A binder for the cellobiose-specific IIA component of the Spiroplasma PTS system faces a surface of mixed chemistry. The site is mostly helical, with greasy methionine, isoleucine and leucine side chains lying among histidines, small polar groups and acids. The problem is to cover the nonpolar parts without burying polar neighbours that have no partner.

The target sequence is: MEERTVNISMELIGISGEAKGIALNALKKAKNKEIDKAEELASKAKTKLNEAHKLHAEIISREAQGENWDIKTLFIHAQDHFSNALVILDLLDYIIDLYKGKE

The starting binder is this nanobody: QVQLVESGGGLVQAGGSLRLSCAASGYTGRIIVMGWFRQAPGKEREGVAAMDIGDGPTLYADSVKGRFTISRDKGKNTVYLQMDSLKPEDTATYYCAAYVQYDDGYVKPHWGQGTQVTVSS

Predicted structure:
Amino acid sequence: MEERTVNISMELIGISGEAKGIALNALKKAKNKEIDKAEELASKAKTKLNEAHKLHAEIISREAQGENWDIKTLFIHAQDHFSNALVILDLLDYIIDLYKGKE
Amino acid sequence: QVQLVESGGGLVQAGGSLRLSCAASGYTGRIIVMGWFRQAPGKEREGVAAMDIGDGPTLYADSVKGRFTISRDKGKNTVYLQMDSLKPEDTATYYCAAYVQYDDGYVKPHWGQGTQVTVSS
Repeated sequence: MEERTVNISMELIGISGEAKGIALNALKKAKNKEIDKAEELASKAKTKLNEAHKLHAEIISREAQGENWDIKTLFIHAQDHFSNALVILDLLDYIIDLYKGKE
Repeated sequence: QVQLVESGGGLVQAGGSLRLSCAASGYTGRIIVMGWFRQAPGKEREGVAAMDIGDGPTLYADSVKGRFTISRDKGKNTVYLQMDSLKPEDTATYYCAAYVQYDDGYVKPHWGQGTQVTVSS
């Protein structure tokens, strides 16, 4: 359990960063009128966010079962990366629609 | 080509110190997090320490807290693991890992070849 905290924190940072990065790339494609590519990337970003969700849910479930997670600055920082990705993904479709000329 | 080169391993007596280094080169993206892992014979690889490269926080496995310190050399993309008060149970191959984010947004992990640390009683 103890050694998984470093692994999980790095993985959550990585997967959340990837979801956010791909979503931002989707927005770049939409800005450049490449809407089909933007929607493809948006789908990939959502898949990565689901992977981050599963990892985050595992952390919460273990905490609820009374496991003593070592709450350190990097572990909290990893959750900040996840939260940032959630916000970007919540907005993703709305912003792509703006570039398509729909609201 | 991403390359992670570890150095600084060796044989040391219990209570002694070693400093590992990991130099990262050949990447075209941005390193977002680096860490040290170790694997003893017959055991699973375990995370030892990690650092967010953007001047961010660190994290340590409970077994090494207060004895190991991860740090970085700003501008060289080199991370270090200072290992103090070494114990025989710290004997393992130590690996450096880096998560690199590329311009297309994708993130890929990269691993070094490892460096041996042996702590004699």

Every structure and outcome here is a prediction, and nothing rests on measured binding. Residues are numbered sequentially along each chain, not by an antibody scheme.

## Design 1: L59F + Y99K

The L59F + Y99K pair is predicted to be advantageous over the starting nanobody. In CDR2, Leu59 lay against the target's Thr5, Val6, Lys72 and Leu74. Phenylalanine keeps Leu74 and trades the others for Ser9 and His77. In CDR3, Tyr99 covered target Met10 and Gly14, whereas lysine retains only Met10. The binder's Asp52 also gains contact with target Ile13.

A flat ring may suit the surface between Leu74 and His77, though neither substitution is tested alone. Both are carried forward.

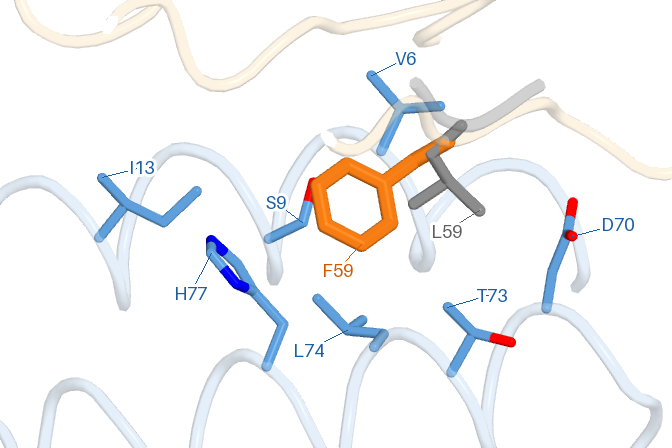
L59F beside target Ser9, Leu74 and His77, with the old side chain in gray, the new one in orange and target residues in blue. Here and below, any dashes link polar atoms that lie close in one sampled model; a bond that most other predictions lack is treated as absent in the text.

## Design 2: A50S + D104G

Against the best design so far, A50S + D104G is predicted to be severely damaging. Ala50 in CDR2 rested on target Met10, and Asp104 in CDR3 made a backbone hydrogen bond to target Asn25. The variant cannot be placed reliably on the target, so its contacts are unknown. Glycine might loosen CDR3, but its effect cannot be separated from the serine's, and the pair is dropped.

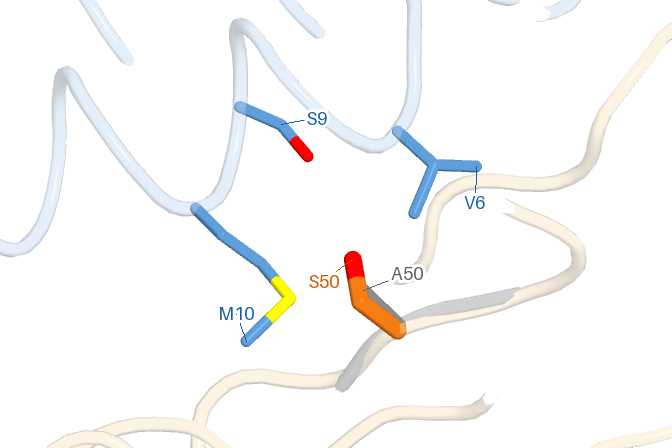
A50S near target Val6, Ser9 and Met10, with the variant laid onto the earlier design's pose.

## Design 3: G105E + Y106F

Two neighbouring CDR3 substitutions, G105E + Y106F, are predicted to be highly damaging and are not kept. Gly105 grazed the target's Gly17, Glu18, Gly21 and Ile22, while Tyr106 leaned on Glu18 and Ile22. No dependable complex emerges afterwards. Glutamate plausibly adds bulk close to the helix and negative charge near Glu18, although losing the tyrosine hydroxyl could also matter.

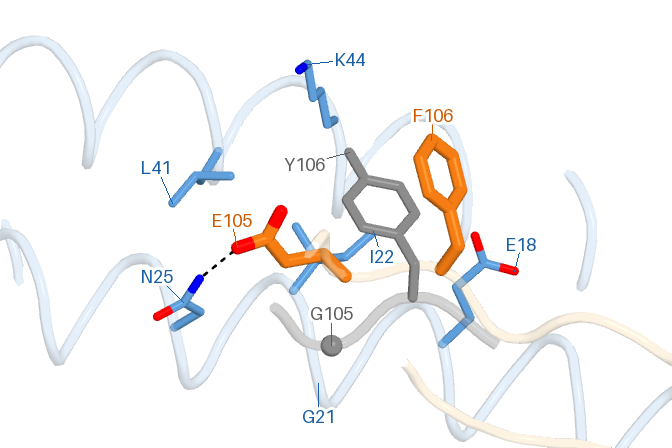
G105E + Y106F with target residues including Glu18, Gly21, Ile22 and Asn25.

## Design 4: A97L + Q101H

The prediction for A97L + Q101H, also in CDR3, is strongly damaging, so the best design so far stands. Ala97 only brushed target Met10, and Gln101 hydrogen-bonded to the backbone of target Gly17. The new binding arrangement is too uncertain to read. Leucine may crowd a space sized for a methyl group, or the stiffer histidine may fail to reproduce glutamine's bond.

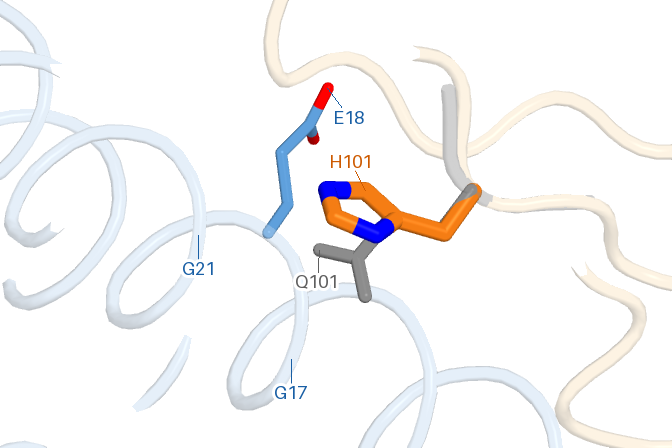
Q101H near target Gly17, Glu18 and Gly21, with the variant superimposed on the earlier pose.

## Design 5: V33F + F59T

Combining V33F + F59T is predicted to be damaging. Val33 in CDR1 touched target Met10 and Ile13, but phenylalanine, despite its size, contacts only Met10. The short Thr59 holds target Leu74 and gives up Ser9 and His77.

Elsewhere, binder Ala50 leaves target Met10, and framework Lys65 loses its salt bridge to target Asp70. A new hydrogen bond from binder Asp55 to target His77 and a salt bridge from binder Asp62 to target Lys72 apparently fail to compensate. Neither substitution is retained.

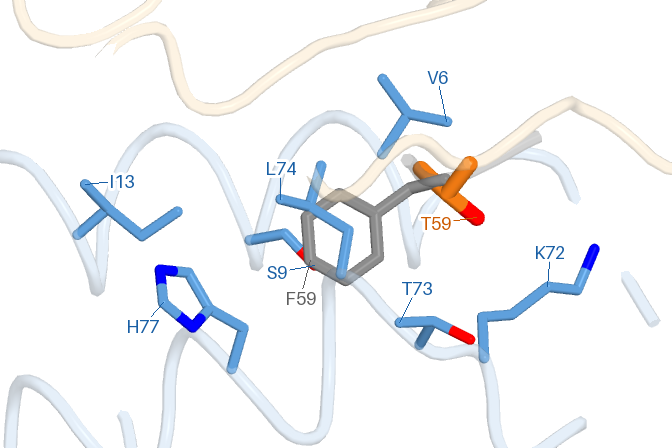
F59T among target residues including Ser9, Leu74 and His77.

## Design 6: I32L + F59M

I32L + F59M is predicted to be tolerated, with essentially no net change. In CDR1, Ile32 sat against target Ile13, which leucine only skims. Met59 keeps target Leu74 and exchanges Ser9 and His77 for Thr5, Val6 and Phe75. Binder Pro57 picks up target Thr73 and Leu74, while binder Asp52 loses Ile13.

Gains and losses may cancel, with flexible methionine finding another way to cover this patch. The best design so far keeps Ile32 and Phe59.

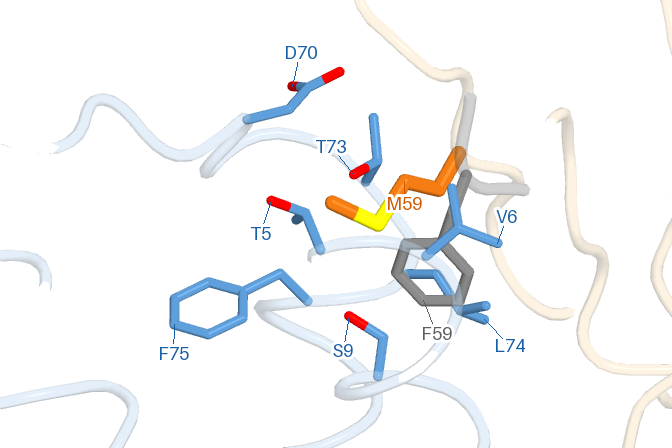
F59M with target residues including Thr5, Val6, Leu74 and Phe75.

## Design 7: A50S + P57V

In CDR2, A50S + P57V is predicted to be advantageous. Serine preserves alanine's contact with target Met10 and adds a hydrogen bond to target Ser9. Valine lies against target His77, as proline did, and the binder's Phe59 now also reaches target Thr5 and Thr73.

Serine offers a polar partner for little extra bulk, and replacing proline may let the backbone settle differently. Either could contribute. The result also suggests that D104G, alone or in combination, was the trouble in design 2. Ser50 and Val57 join Phe59 and Lys99 in the best design so far.

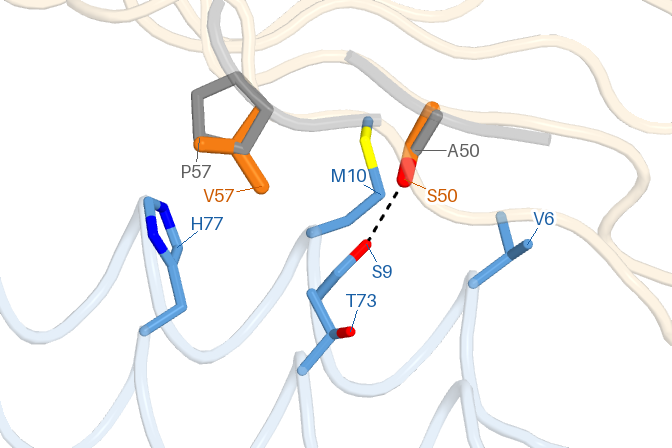
A50S + P57V with target Val6, Ser9, Met10, Thr73 and His77.

## Design 8: F59L + D104Y

Measured against that updated design, F59L + D104Y is predicted to be severely damaging. Phe59 spanned target Thr5, Ser9, Thr73, Leu74 and His77, whereas leucine keeps only Thr73 and Leu74. Tyr104 loses the backbone hydrogen bond to target Asn25 and makes only glancing contact with that helix.

The bond from binder Ser50 to target Ser9 disappears too. New packing of binder Phe37 on target Asn7 and binder Lys99 on target Glu11 seems too little to offset losses at both ends of the interface. The pair is discarded.

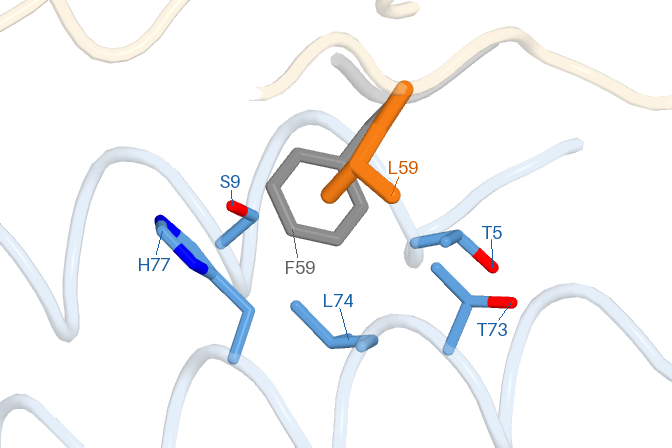
F59L beside target Thr5, Ser9, Thr73, Leu74 and His77.

## Design 9: V33S + S50V

Swapping a valine and a serine through V33S + S50V is predicted to be very damaging, and the swap is not adopted. Ser33 still touches target Met10 and Ile13. Val50 keeps Met10 and adds target Val6, but has no hydroxyl to bond with Ser9. Framework Asp62 gains a backbone hydrogen bond to target Glu3.

These modest changes do not fully explain so large a drop. Chemical mismatch is one possibility, since a hydroxyl now faces greasy side chains while Ser9 loses its partner.

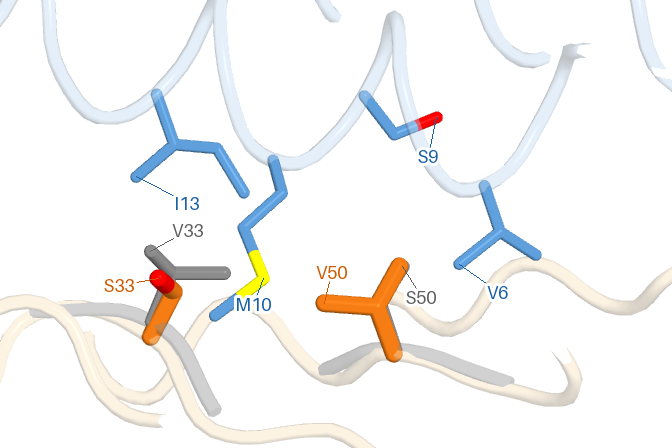
V33S + S50V against target Val6, Ser9, Met10 and Ile13.

## Design 10: V33L + F59L

The effect of V33L + F59L is predicted to be damaging. Leu33 contacts target Met10 and Ile13 just as valine did, but the binder's Ile32 and Asp52 both lose Ile13, perhaps because the longer side chain holds them away. Leu59 retains only target Leu74.

As in design 8, the bond from binder Ser50 to target Ser9 is lost, hinting that the Phe59 ring helps hold this region in position. Val33 and Phe59 stay.

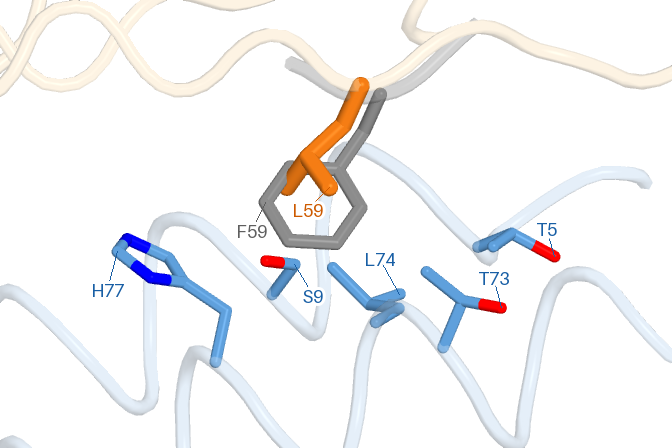
F59L with target Thr5, Ser9, Thr73, Leu74 and His77 around it.

## Design 11: F59W + K99T

F59W + K99T is predicted to be heavily damaging and is set aside. In the best design so far, Phe59 covers the patch around target Leu74, and Lys99 lies along target Met10 while forming a salt bridge with Glu11. The variant has no trustworthy placement. Tryptophan may be too large for the patch, and threonine lacks both the reach and the charge of lysine.

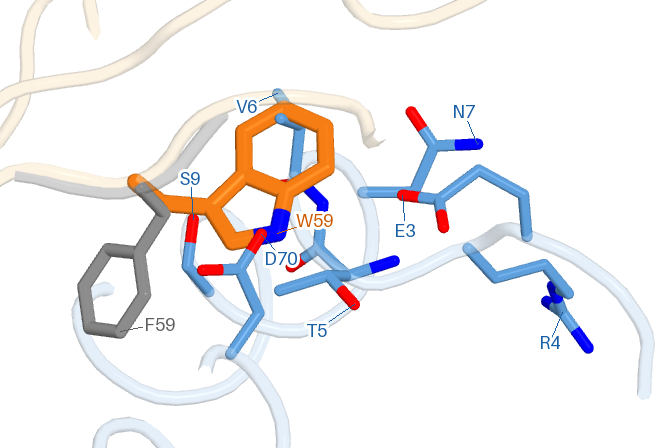
F59W near target Thr5, Val6, Ser9 and Asp70, with the variant overlaid on the earlier pose.

## Design 12: D103M + D104S

Removing two CDR3 acids with D103M + D104S is predicted to be tolerated, leaving the outcome about level. Met103, like the aspartate before it, hardly meets target Asn25. Ser104 preserves the backbone hydrogen bond to Asn25, which suggests that loop shape matters more here than charge.

Binder Lys99 trades its salt bridge with target Glu11 for a hydrogen bond to the Met10 backbone, and binder Tyr106 gains target Glu18. With no clear benefit, the substitutions are not carried forward.

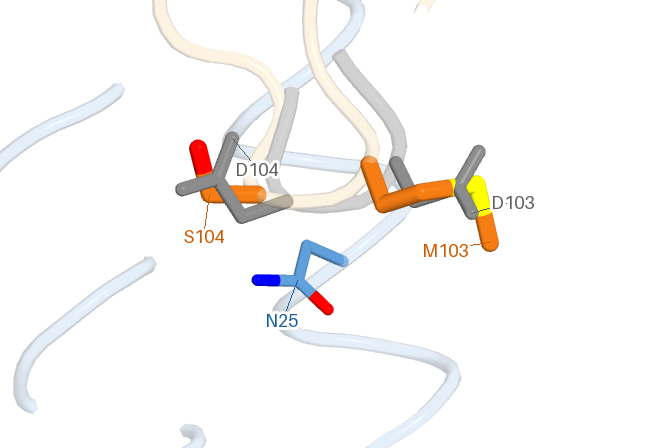
D103M + D104S beside target Asn25.

## Design 13: D55N + K99H

With D55N + K99H, the predicted effect is sharply damaging, and both are left behind. Asp55 in CDR2 was only at the fringe of target His77, whereas Lys99 engaged Met10 and Glu11 directly. The new contacts cannot be assigned with confidence. A shorter, mostly uncharged histidine is the likelier suspect, although design 12 argues against blaming the salt bridge alone.

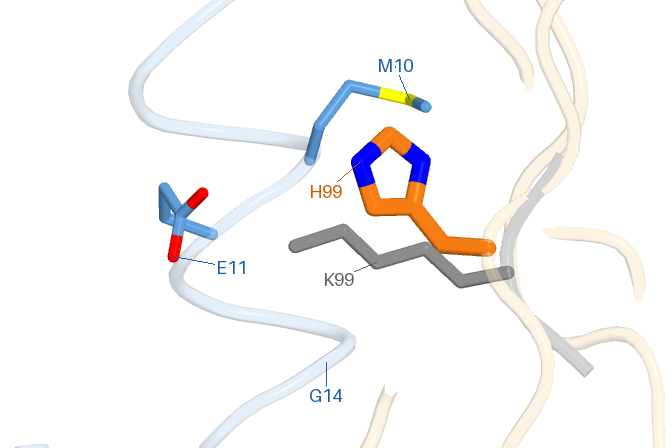
K99H near target Met10, Glu11 and Gly14, with the variant placed on the earlier pose.

## Design 14: D52P + V57R

The CDR2 pair D52P + V57R is predicted to be severely damaging and is rejected. Asp52 hydrogen-bonded to target His77 and His81 and touched Ile13, while Val57 rested against His77. No convincing bound arrangement is found for the variant. Proline cannot replace a carboxylate's hydrogen bonds and may distort the loop, and a bulky, positive arginine may sit poorly beside the histidines.

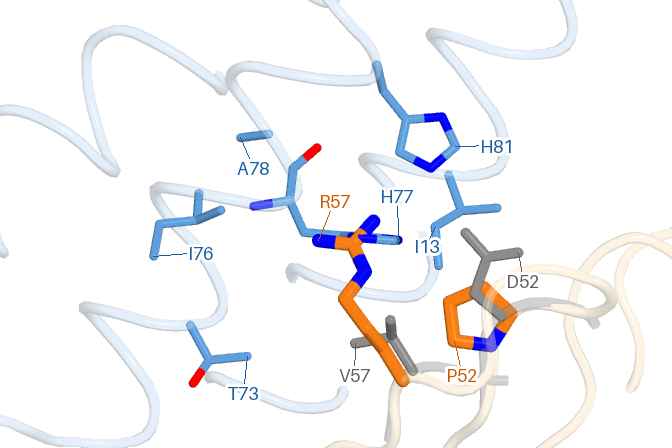
D52P + V57R near target Ile13, His77 and His81, with the variant laid onto the earlier pose.

## Design 15: D52E + F59T

Together, D52E + F59T are predicted to be highly damaging, leaving the best design so far unchanged. Again the binder's position is unresolved. Glutamate keeps the charge of Asp52, but its extra carbon may misalign the carboxylate with target His77 and His81. Threonine, which covered less of the Leu74 patch than phenylalanine in design 5, could equally be responsible.

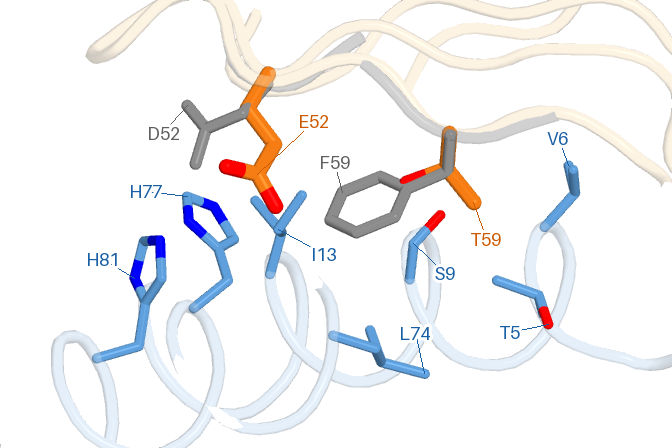
D52E + F59T near target Ser9, Leu74, His77 and His81, with the variant superimposed on the earlier pose.

## Design 16: D52P + A97N

D52P + A97N is predicted to be strongly damaging and is not kept. Pro52 loses aspartate's contacts with target Ile13, His77 and His81, and Asn97 loses alanine's faint contact with Met10. Neither new residue touches the target consistently. This fits an anchoring role for Asp52, though a polar asparagine at the base of CDR3 may do harm of its own.

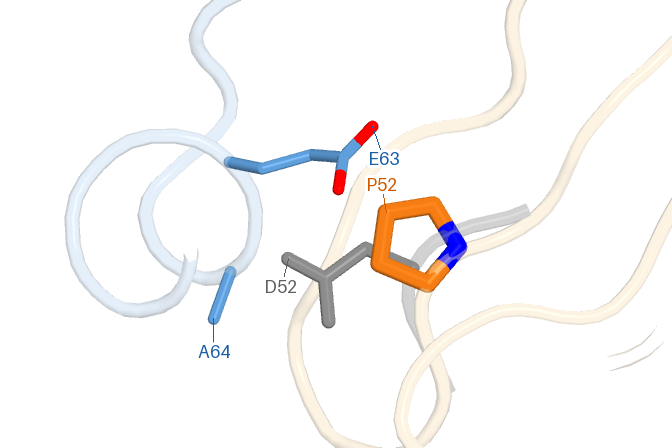
D52P with target Glu63 and Ala64, showing the old binder laid onto the new pose.

## What this target wants from a binder

The best design overall is design 7, which carries A50S + P57V + L59F + Y99K relative to the start. The set is predicted to be strongly advantageous, and its interface is modelled with confidence.

Its sequence is: QVQLVESGGGLVQAGGSLRLSCAASGYTGRIIVMGWFRQAPGKEREGVASMDIGDGVTFYADSVKGRFTISRDKGKNTVYLQMDSLKPEDTATYYCAAKVQYDDGYVKPHWGQGTQVTVSS

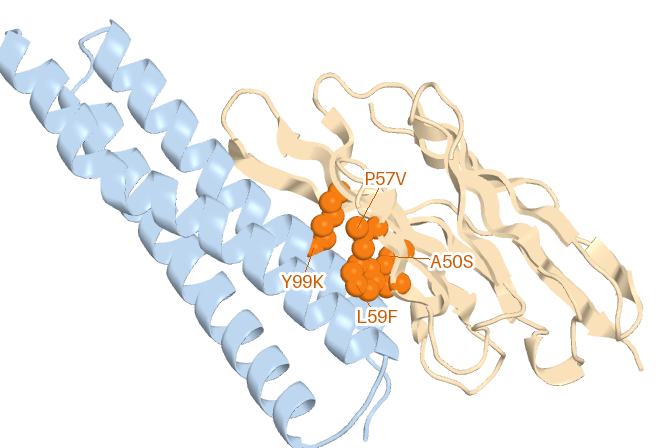
The whole final complex, with the target in pale blue, the binder in pale orange and side chains that differ from the start as orange spheres.

The predictions favor nonpolar cover for the target's Met10 and Ile13, supplied by binder Ile32, Val33 and framework Phe37, with short polar side chains alongside. Binder Ser50 pairs with target Ser9, and binder Asp52 with His77 and His81, while Val57 also lies against His77. At binder position 59 they favor phenylalanine over the Leu74 patch, with methionine a possible alternative.

In CDR3, they favor a long, positive Lys99 by target Met10 and Glu11, Gln101 for the target's Gly17 backbone, and glycine at 105 where the loop nears the helix. Binder positions 103 and 104 need not be acidic, and serine at 104 keeps the backbone bond to target Asn25.

Because the substitutions came in pairs, the warnings are inferences. The predictions disfavor designs that replace Asp52, enlarge Ala97 or Gly105, make position 33 bulkier or polar, or shorten Lys99. They also count against valine at 50, glycine or tyrosine at 104, and leucine, threonine or tryptophan at 59.